# A nanobody against a DUF4404 family protein

The surface covered by this nanobody was a largely helical face of a DUF4404 family protein from Gammaproteobacteria. Hydrophobic side chains lay among polar and acidic ones, with an acidic loop and the target's C-terminal tail at the edge. All structures and binding effects described here were computed rather than measured.

Target sequence: MSEDKLRQELERLKEEAAKLPSDDAAGRARLDEVIKRVESKLAEDQDDDDEGLFDQLQESVSHFEAEHPRATAILNDIMVTLSNMGI

Starting nanobody: QVQLQESGGGLVAAGGSLRLSCAASGNVSSIKRTGWYRQAPGKERELVASIDNDGRIYYADSVKGRFTISRDNAKNTVYLAMASLKPEDTAVYYCAASALEPSSSGTGLLLLRRYWGQGTQVTVSS

A model of the two together, with the target as the first chain:
């Protein structure tokens, strides 16, 4: 199911966030906020903020694209999964 | 990489009809999904209808049975036929496309990007 896939992708993202260098506080904070918002999306029936989540994911992909290919791929997988859910 | 141009908006009486067009140019083969969004004054932008490459269609509940989304692949154009229009349909209507494009970092990874048109005003008078 799409929600099960999203949860799997979210666990992968948590693992990648833990691997960020200790001096990359900005990168870690960015991933933590994405994780929080995706978890909130999964927990609630209504969401007034679907457009904002997609924008944040795109900004995060741009942020990590050059130096963090695994995080970039996972973020993109989340975006694709959300798009398939109609978001 | 993708440009979108909306057209067909205007002023129409309640109960009337309009057809919006969204012409895509640039790397149109990368487009995965095209949708129509609308934003009424003081409200957040909302998805109205979308159509993907496989022909799967979504409609918001507020427009089901009145609006029809369709695609002409030869013209790279997506249409929104709006019938039985109500004053509450008054909004700026935006076309948006999601496309899979190669990463700028040269890794071969395809990344999802969303592109927006400029919007077209639809006003339904009572």
């Amino acid at each position: 199911m799409s929600e099960d896939k999203l949860r799997q992708e979210l666990e992968r993202l948590k693992e990648e966030a833990a691997k960020l260098p200790s001096d990359d506080a900005a990168g870690r904070a960015r991933l933590d906020e994405v994780i929080k918002r995706v978890e909130s999306k999964l927990a609630e029936d209504q969401d007034d903020d679907d457009e904002g989540l997609f924008d944040q994911l795109q900004e995060s992909v741009s942020h990590f694209e050059a130096e963090h290919p695994r995080a970039t791929a996972i973020l993109n997988d989340i975006m694709v999964t959300l798009s398939n859910m109609g978001i | 990489q993708v440009q979108l141009q909306e057209s067909g908006g205007g002023l129409v009486a309640a109960g009337g009809s309009l057809r919006l067009s969204c012409a895509a140019s640039g790397n149109v083969s990368s487009i995965k999904r095209t949708g129509w969004y609308r934003q009424a004054p003081g409200k957040e932008r909302e998805l109205v209808a979308s159509i993907d490459n496989d022909g799967r269609i979504y409609y918001a509940d507020s427009v089901k049975g009145r609006f029809t989304i369709s695609r002409d692949n030869a013209k790279n154009t997506v249409y929104l036929a709006m019938a039985s229009l109500k004053p509450e349909d008054t909004a700026v209507y935006y076309c948006a496309a999601s496309a899979l494009e190669p990463s700028s970092s040269g890794t071969g990874l395809l990344l999802l990007r969303r592109y927006w048109g400029q919007g077209t005003q639809v006003t339904v008078s009572s």

Numbering runs sequentially along each chain, without an antibody scheme. The starting design bound mainly through CDR3, which ran from target E65 across T72 and N76 to F54 and E51. Each mutant was compared with the reference, meaning the best design up to that point.

## 1. S103K

Introducing S103K was predicted to lower binding sharply. In the reference, this CDR3 serine donated a hydrogen bond to target E65, whereas the mutant could not be placed reliably on the target. Lysine complements glutamate in charge, but it was probably too long for a contact made at serine's short reach.

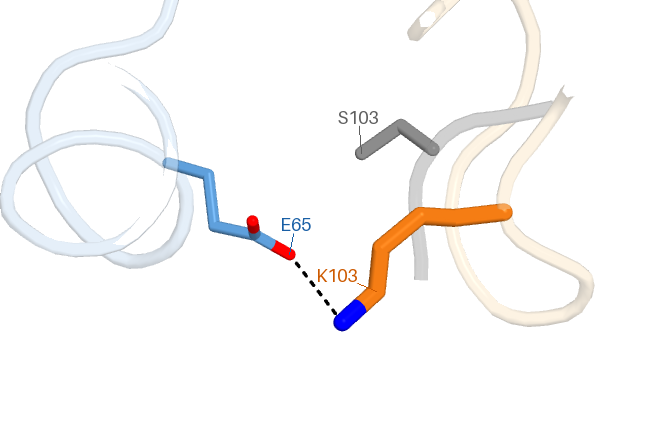
S103K beside target E65, with the old side chain in gray, the new one in orange and target residues in blue. Dashes in these pictures mark polar contacts in a single prediction; the description keeps to bonds found in a majority of the models.

## 2. L112P

When L112P entered the reference, predicted binding declined steeply. The CDR3 leucine had rested against target F54, M79 and V80, and its backbone had hydrogen-bonded to target N76. No credible complex emerged with proline, which has less hydrophobic reach, lacks an amide hydrogen and restricts the backbone. Any of these could have undone the fit.

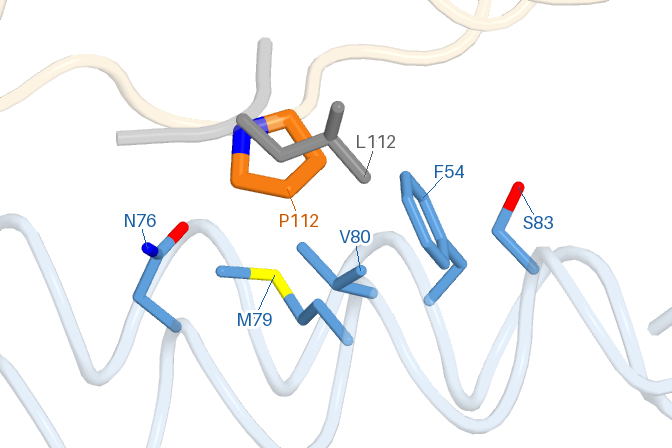
L112P among target F54, N76, M79, V80 and S83.

## 3. S105I

The short version for S105I was no change in predicted binding. The CDR3 serine only grazed target E65 and A66, while isoleucine packed against both. However, binder S104 lost its hydrogen bonding to E65, and binder L111 lost contact with target T72. Gains and losses may have cancelled, and the replacement was not kept.

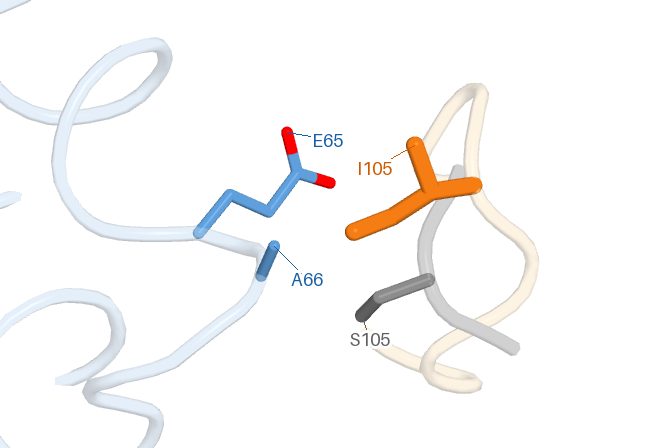
S105I beside target E65 and A66.

## 4. K32I

With K32I in the binder, computed affinity held about level. Neither side chain at this CDR1 position made lasting contact with the target. Around target E51, the salt bridge from binder R114 and the packing of binder W116 disappeared, and the like-charged binder E44 drew near. That edge of the interface seemed to tolerate rearrangement. The reference stayed unchanged.

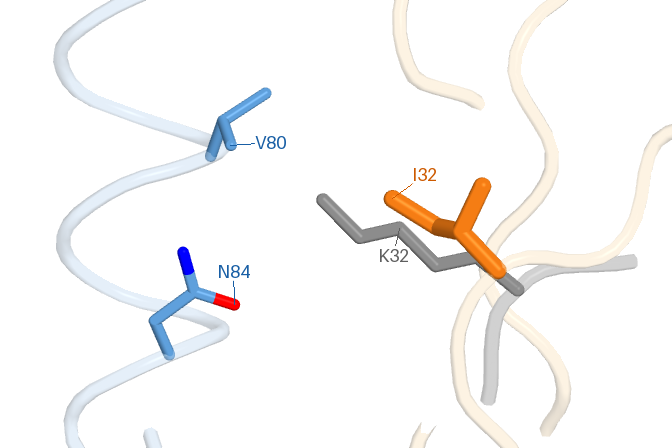
K32I with target V80 and N84.

## 5. R33V

After R33V, predicted affinity was lower. The CDR1 arginine had only brushed target S83, whereas valine packed against target V80, S83 and N84 in a shifted pose. Binder K32 also reached V80, and binder S50 hydrogen-bonded to N84, but binder S103 and S104 both let go of target E65. The new contacts apparently did not make up for that loss.

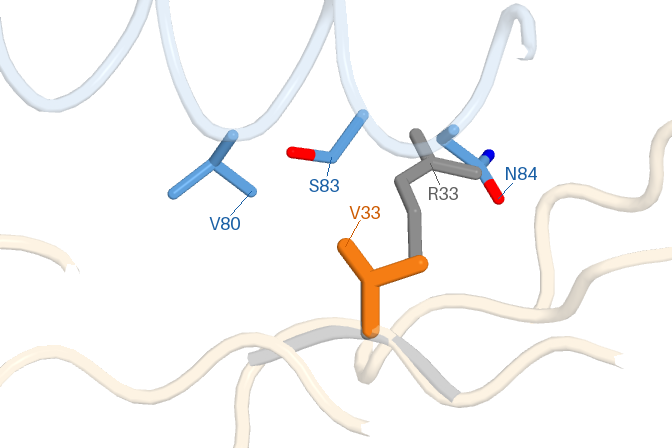
R33V with target V80, S83 and N84, with the old binder laid onto the new pose.

## 6. L109M

Introducing L109M raised predicted binding, and this mutant became the reference. The CDR3 leucine had lain against target T72 and A73, while methionine retained only A73. A flexible, unbranched side chain may have settled more comfortably on the helix, but the contacts themselves did not explain the gain.

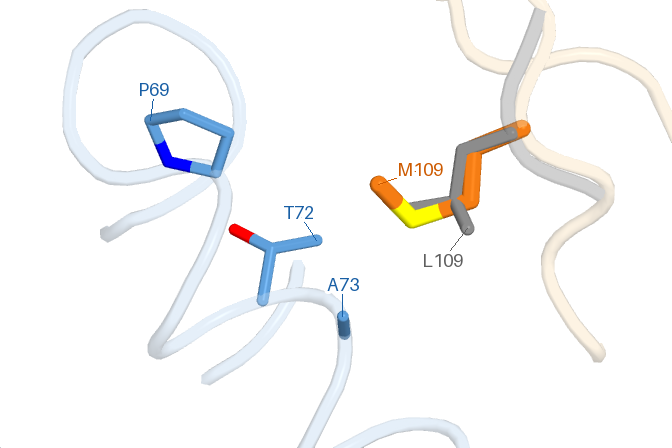
L109M near target P69, T72 and A73.

## 7. R113S

When the reference took R113S, modelled binding declined. Arginine and serine alike made only glancing contact with target Q58 from this CDR3 position. The losses came elsewhere: the backbone of binder R114 no longer hydrogen-bonded to Q58, and framework Y37 left target E51. R113 may therefore have helped hold the loop in shape.

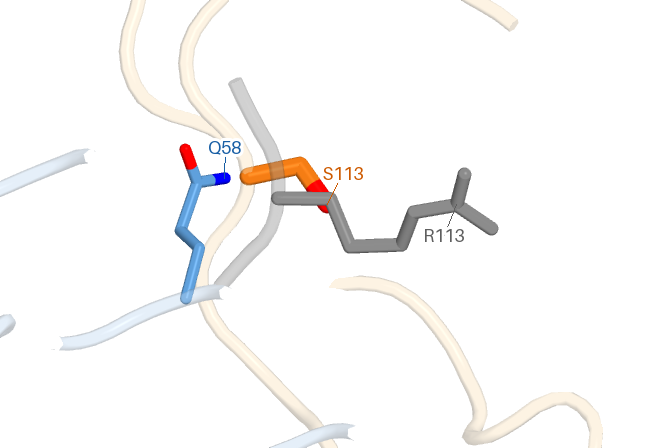
R113S beside target Q58.

## 8. R113I

For R113I, the short version was a prediction of much worse binding. Where arginine had skimmed target Q58, isoleucine left the binder without a dependable pose. That slight contact could hardly explain so large an effect. Taken with the serine mutant, the result suggested a supporting role in CDR3 that neither a small polar residue nor a branched hydrophobic one could fill.

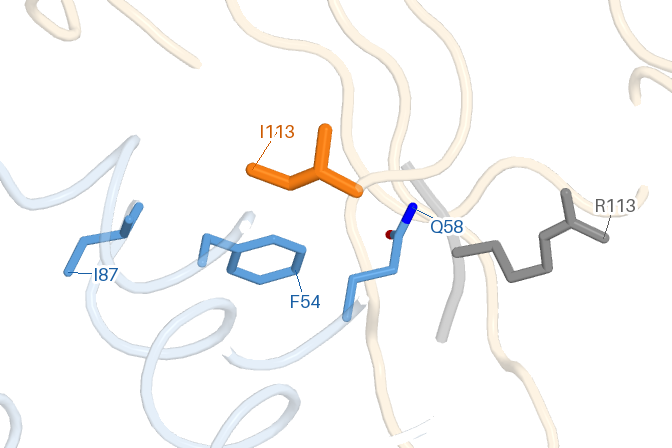
R113I with target F54, Q58 and I87, with the mutant laid onto the earlier design's pose.

## 9. R114Y

Putting R114Y into the binder made predicted affinity fall heavily. In the current reference, this CDR3 arginine lay against target F54, hydrogen-bonded through its backbone to target Q58, and also bonded to the backbone of target I87. The tyrosine mutant gave no convincing complex. A rigid ring probably could not reproduce arginine's combination of a flexible nonpolar stem and a charged, hydrogen-donating tip.

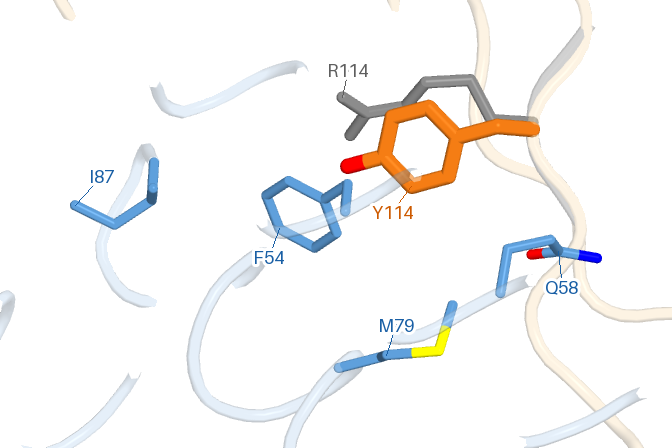
R114Y among target F54, Q58, M79 and I87.

## 10. R33T

After R33T, computed affinity was lower. In this reference, the CDR1 arginine hydrogen-bonded to the backbone of target S83 and touched target G86, while threonine made no sustained contact. Binder R114 picked up a bond to S83, but binder Y37 lost target E51 and binder S50 lost its bond to the G86 backbone. Like valine, threonine was probably too short to engage the target's tail as arginine did.

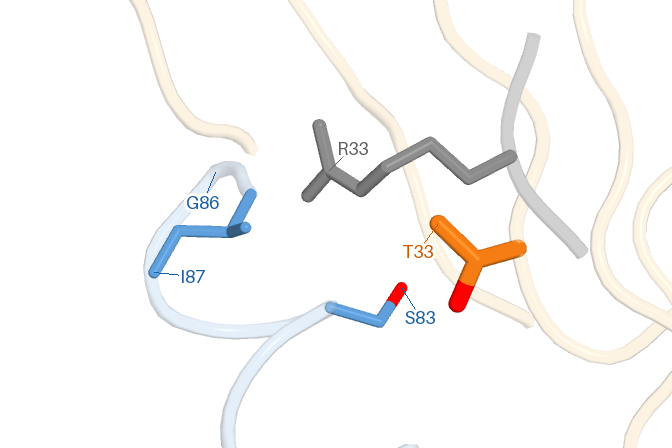
R33T near target S83, G86 and I87.

## 11. K32I, D52T and Y58N

Introducing K32I, D52T and Y58N together left predicted binding essentially intact. Binder positions 32 in CDR1 and 52 in CDR2 had no stable target contact before or after, and the CDR2 change from tyrosine to asparagine removed packing on target G86. Binder R45 gained a salt bridge to target E51, while binder Y37, S50 and R114 lost contacts with target E51, G86 and Q58, respectively. Individual effects could not be separated, and the set was not adopted.

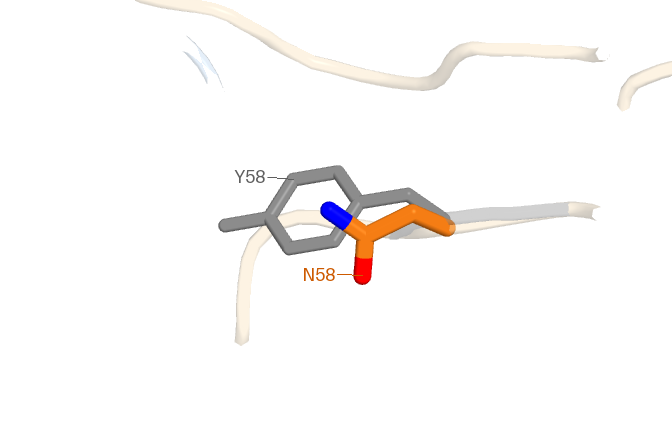
Y58N, with the old binder laid onto the new pose and no target residue close enough to be drawn.

## 12. S98D

When S98D was introduced, predicted binding improved, making this mutant the reference. The CDR3 serine had scarcely reached target F54, whereas aspartate hydrogen-bonded to target S83. This new link plausibly outweighed the contacts lost between binder Y37 and target E51, and between binder S50 and the target G86 backbone.

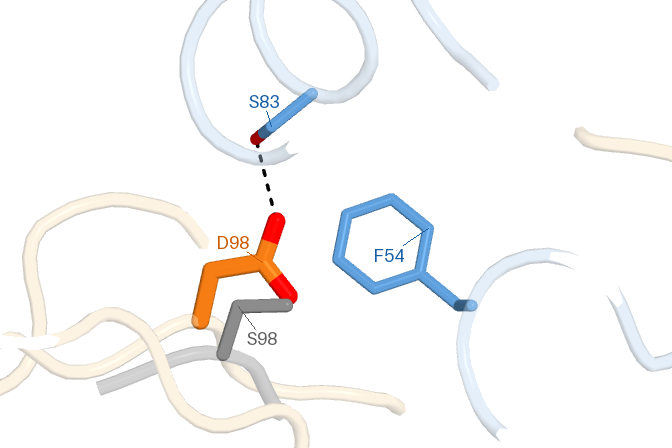
S98D with target F54 and S83.

## 13. R114P

In short, R114P was predicted to give far weaker binding. Arginine had again connected CDR3 to target F54, Q58 and I87, and the proline mutant found no trustworthy pose. Proline could have distorted the backbone, but tyrosine had fared badly too, so the loss of arginine's side chain was the simpler inference.

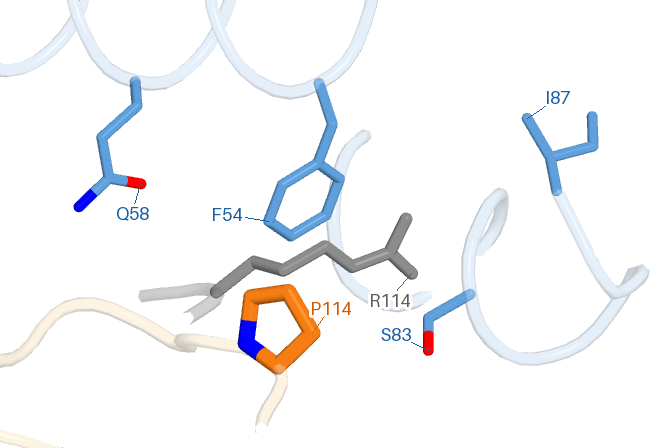
R114P among target F54, Q58, S83 and I87.

## 14. D98K

With D98K in the binder, modelled affinity held. Lysine preserved this CDR3 position's hydrogen bond to target S83, packed on target F54 and bonded to the backbone of target I87. Binder R114 exchanged its own I87 bond for salt bridges to target E51 and D55, and binder Y37 returned to E51. Since opposite charges fared alike, reaching S83 seemed more important than charge. Aspartate remained in the reference.

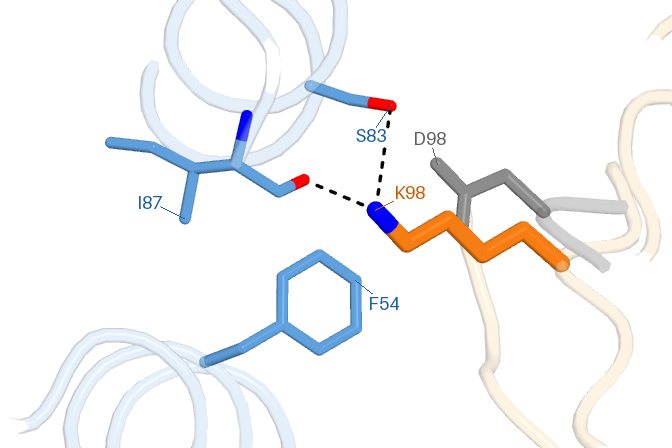
D98K with target F54, S83 and I87.

## 15. L111N

After L111N, predicted affinity was much lower. The CDR3 leucine had nestled among target V61, E65, T72 and N76. Asparagine still touched V61 and N76 and added hydrogen bonds to E65 and N76, but it lost T72, and the backbone of binder L110 lost its bond to N76. Despite its polar rim, this site appeared to need a hydrophobic occupant, perhaps because burying an amide cost more than its bonds returned.

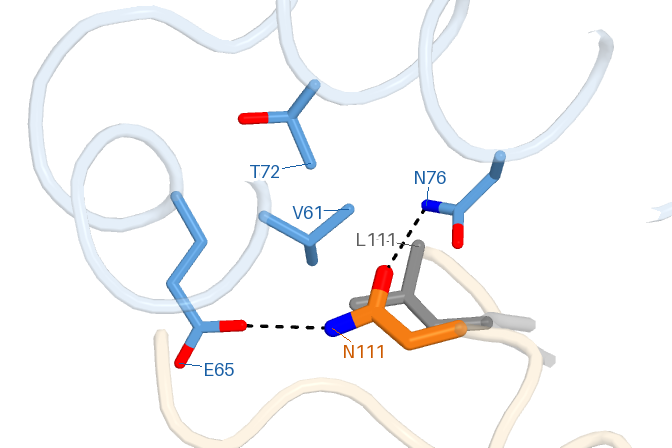
L111N among target V61, E65, T72 and N76.

## 16. S29D, K32I and Y58N

Introducing S29D, K32I and Y58N raised predicted binding, and all three passed into the reference. In CDR1, position 29 stayed clear of the target, and K32I removed a hydrogen bond that lysine had been making to target N84. In CDR2, N58 lightly touched target G86, where tyrosine had lacked a lasting contact. Binder R33 gained packing on N84, but these small changes gave no clear explanation. K32I and Y58N had appeared in neutral mutants of earlier references, yet S29D was never tested alone, so no single replacement could be credited.

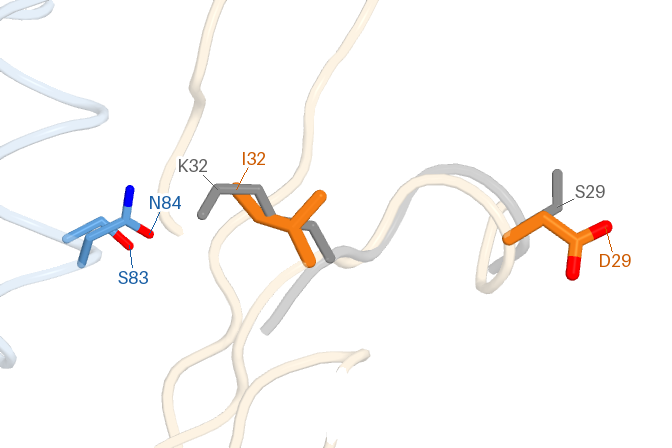
K32I and S29D with target S83 and N84.

## 17. L100I

When L100I entered the reference, predicted binding held steady. The CDR3 leucine had been in marginal contact with target V80, and isoleucine made no persistent contact, while binder M109 gained packing on target P69. Exchanging similar side chains at the fringe apparently mattered little, and leucine was retained.

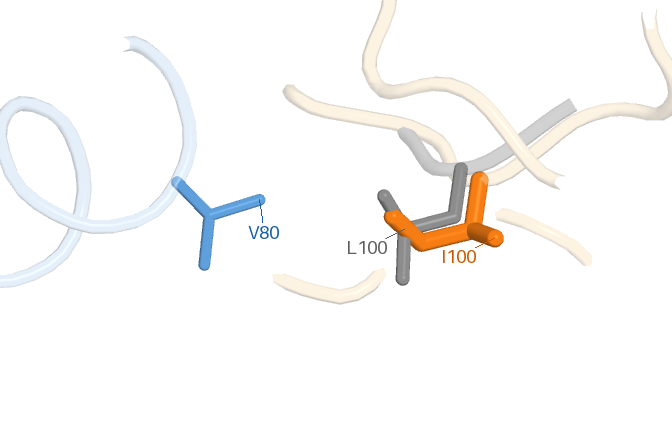
L100I near target V80.

## The resulting design

The best design was mutant 16, carrying S29D, K32I, Y58N, S98D and L109M. It was predicted to bind far better than the starting nanobody, although its modelled interface was only moderately confident.

Final sequence: QVQLQESGGGLVAAGGSLRLSCAASGNVDSIIRTGWYRQAPGKERELVASIDNDGRINYADSVKGRFTISRDNAKNTVYLAMASLKPEDTAVYYCAADALEPSSSGTGMLLLRRYWGQGTQVTVSS

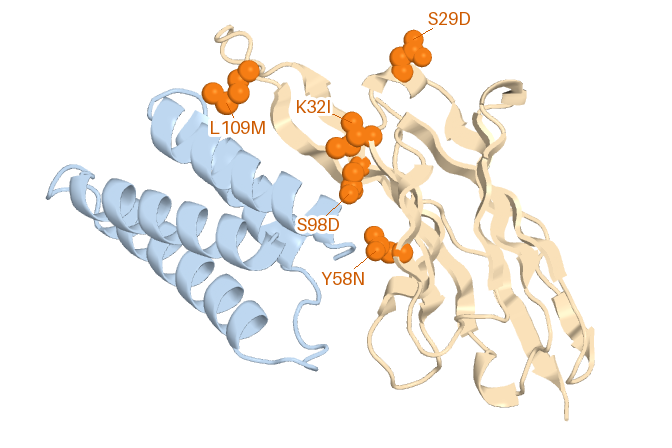
The final complex, with the target in pale blue, the binder in pale orange and side chains that differ from the start as orange spheres.

## What the target wants from a binder

The predictions favored a hydrophobic CDR3 core held by hydrogen bonds on either side. Binder L111 filled the site formed by target V61, E65, T72 and N76, and binder L112 covered target F54, M79 and V80. The backbones of binder L110 and L112 bonded to N76, and methionine was preferred to leucine at binder position 109, over target A73.

On one side, target E65 was served by the short hydroxyl side chains of binder S103 and S104. On the other, the models favored a hydrogen-bond partner for target S83 at binder position 98, either aspartate or lysine. They also favored arginine at binder position 33 for target S83 and N84, at 114 for target F54, Q58 and I87, and at 113, possibly for loop support. Contacts with target E51 came and went without tracking the outcome.

The predictions argued against lysine at binder position 103, a polar amide at 111, proline at 112, and every replacement tried for binder R33, R113 and R114. They gave no reward for extra packing that came at the expense of hydrogen bonds to target E65.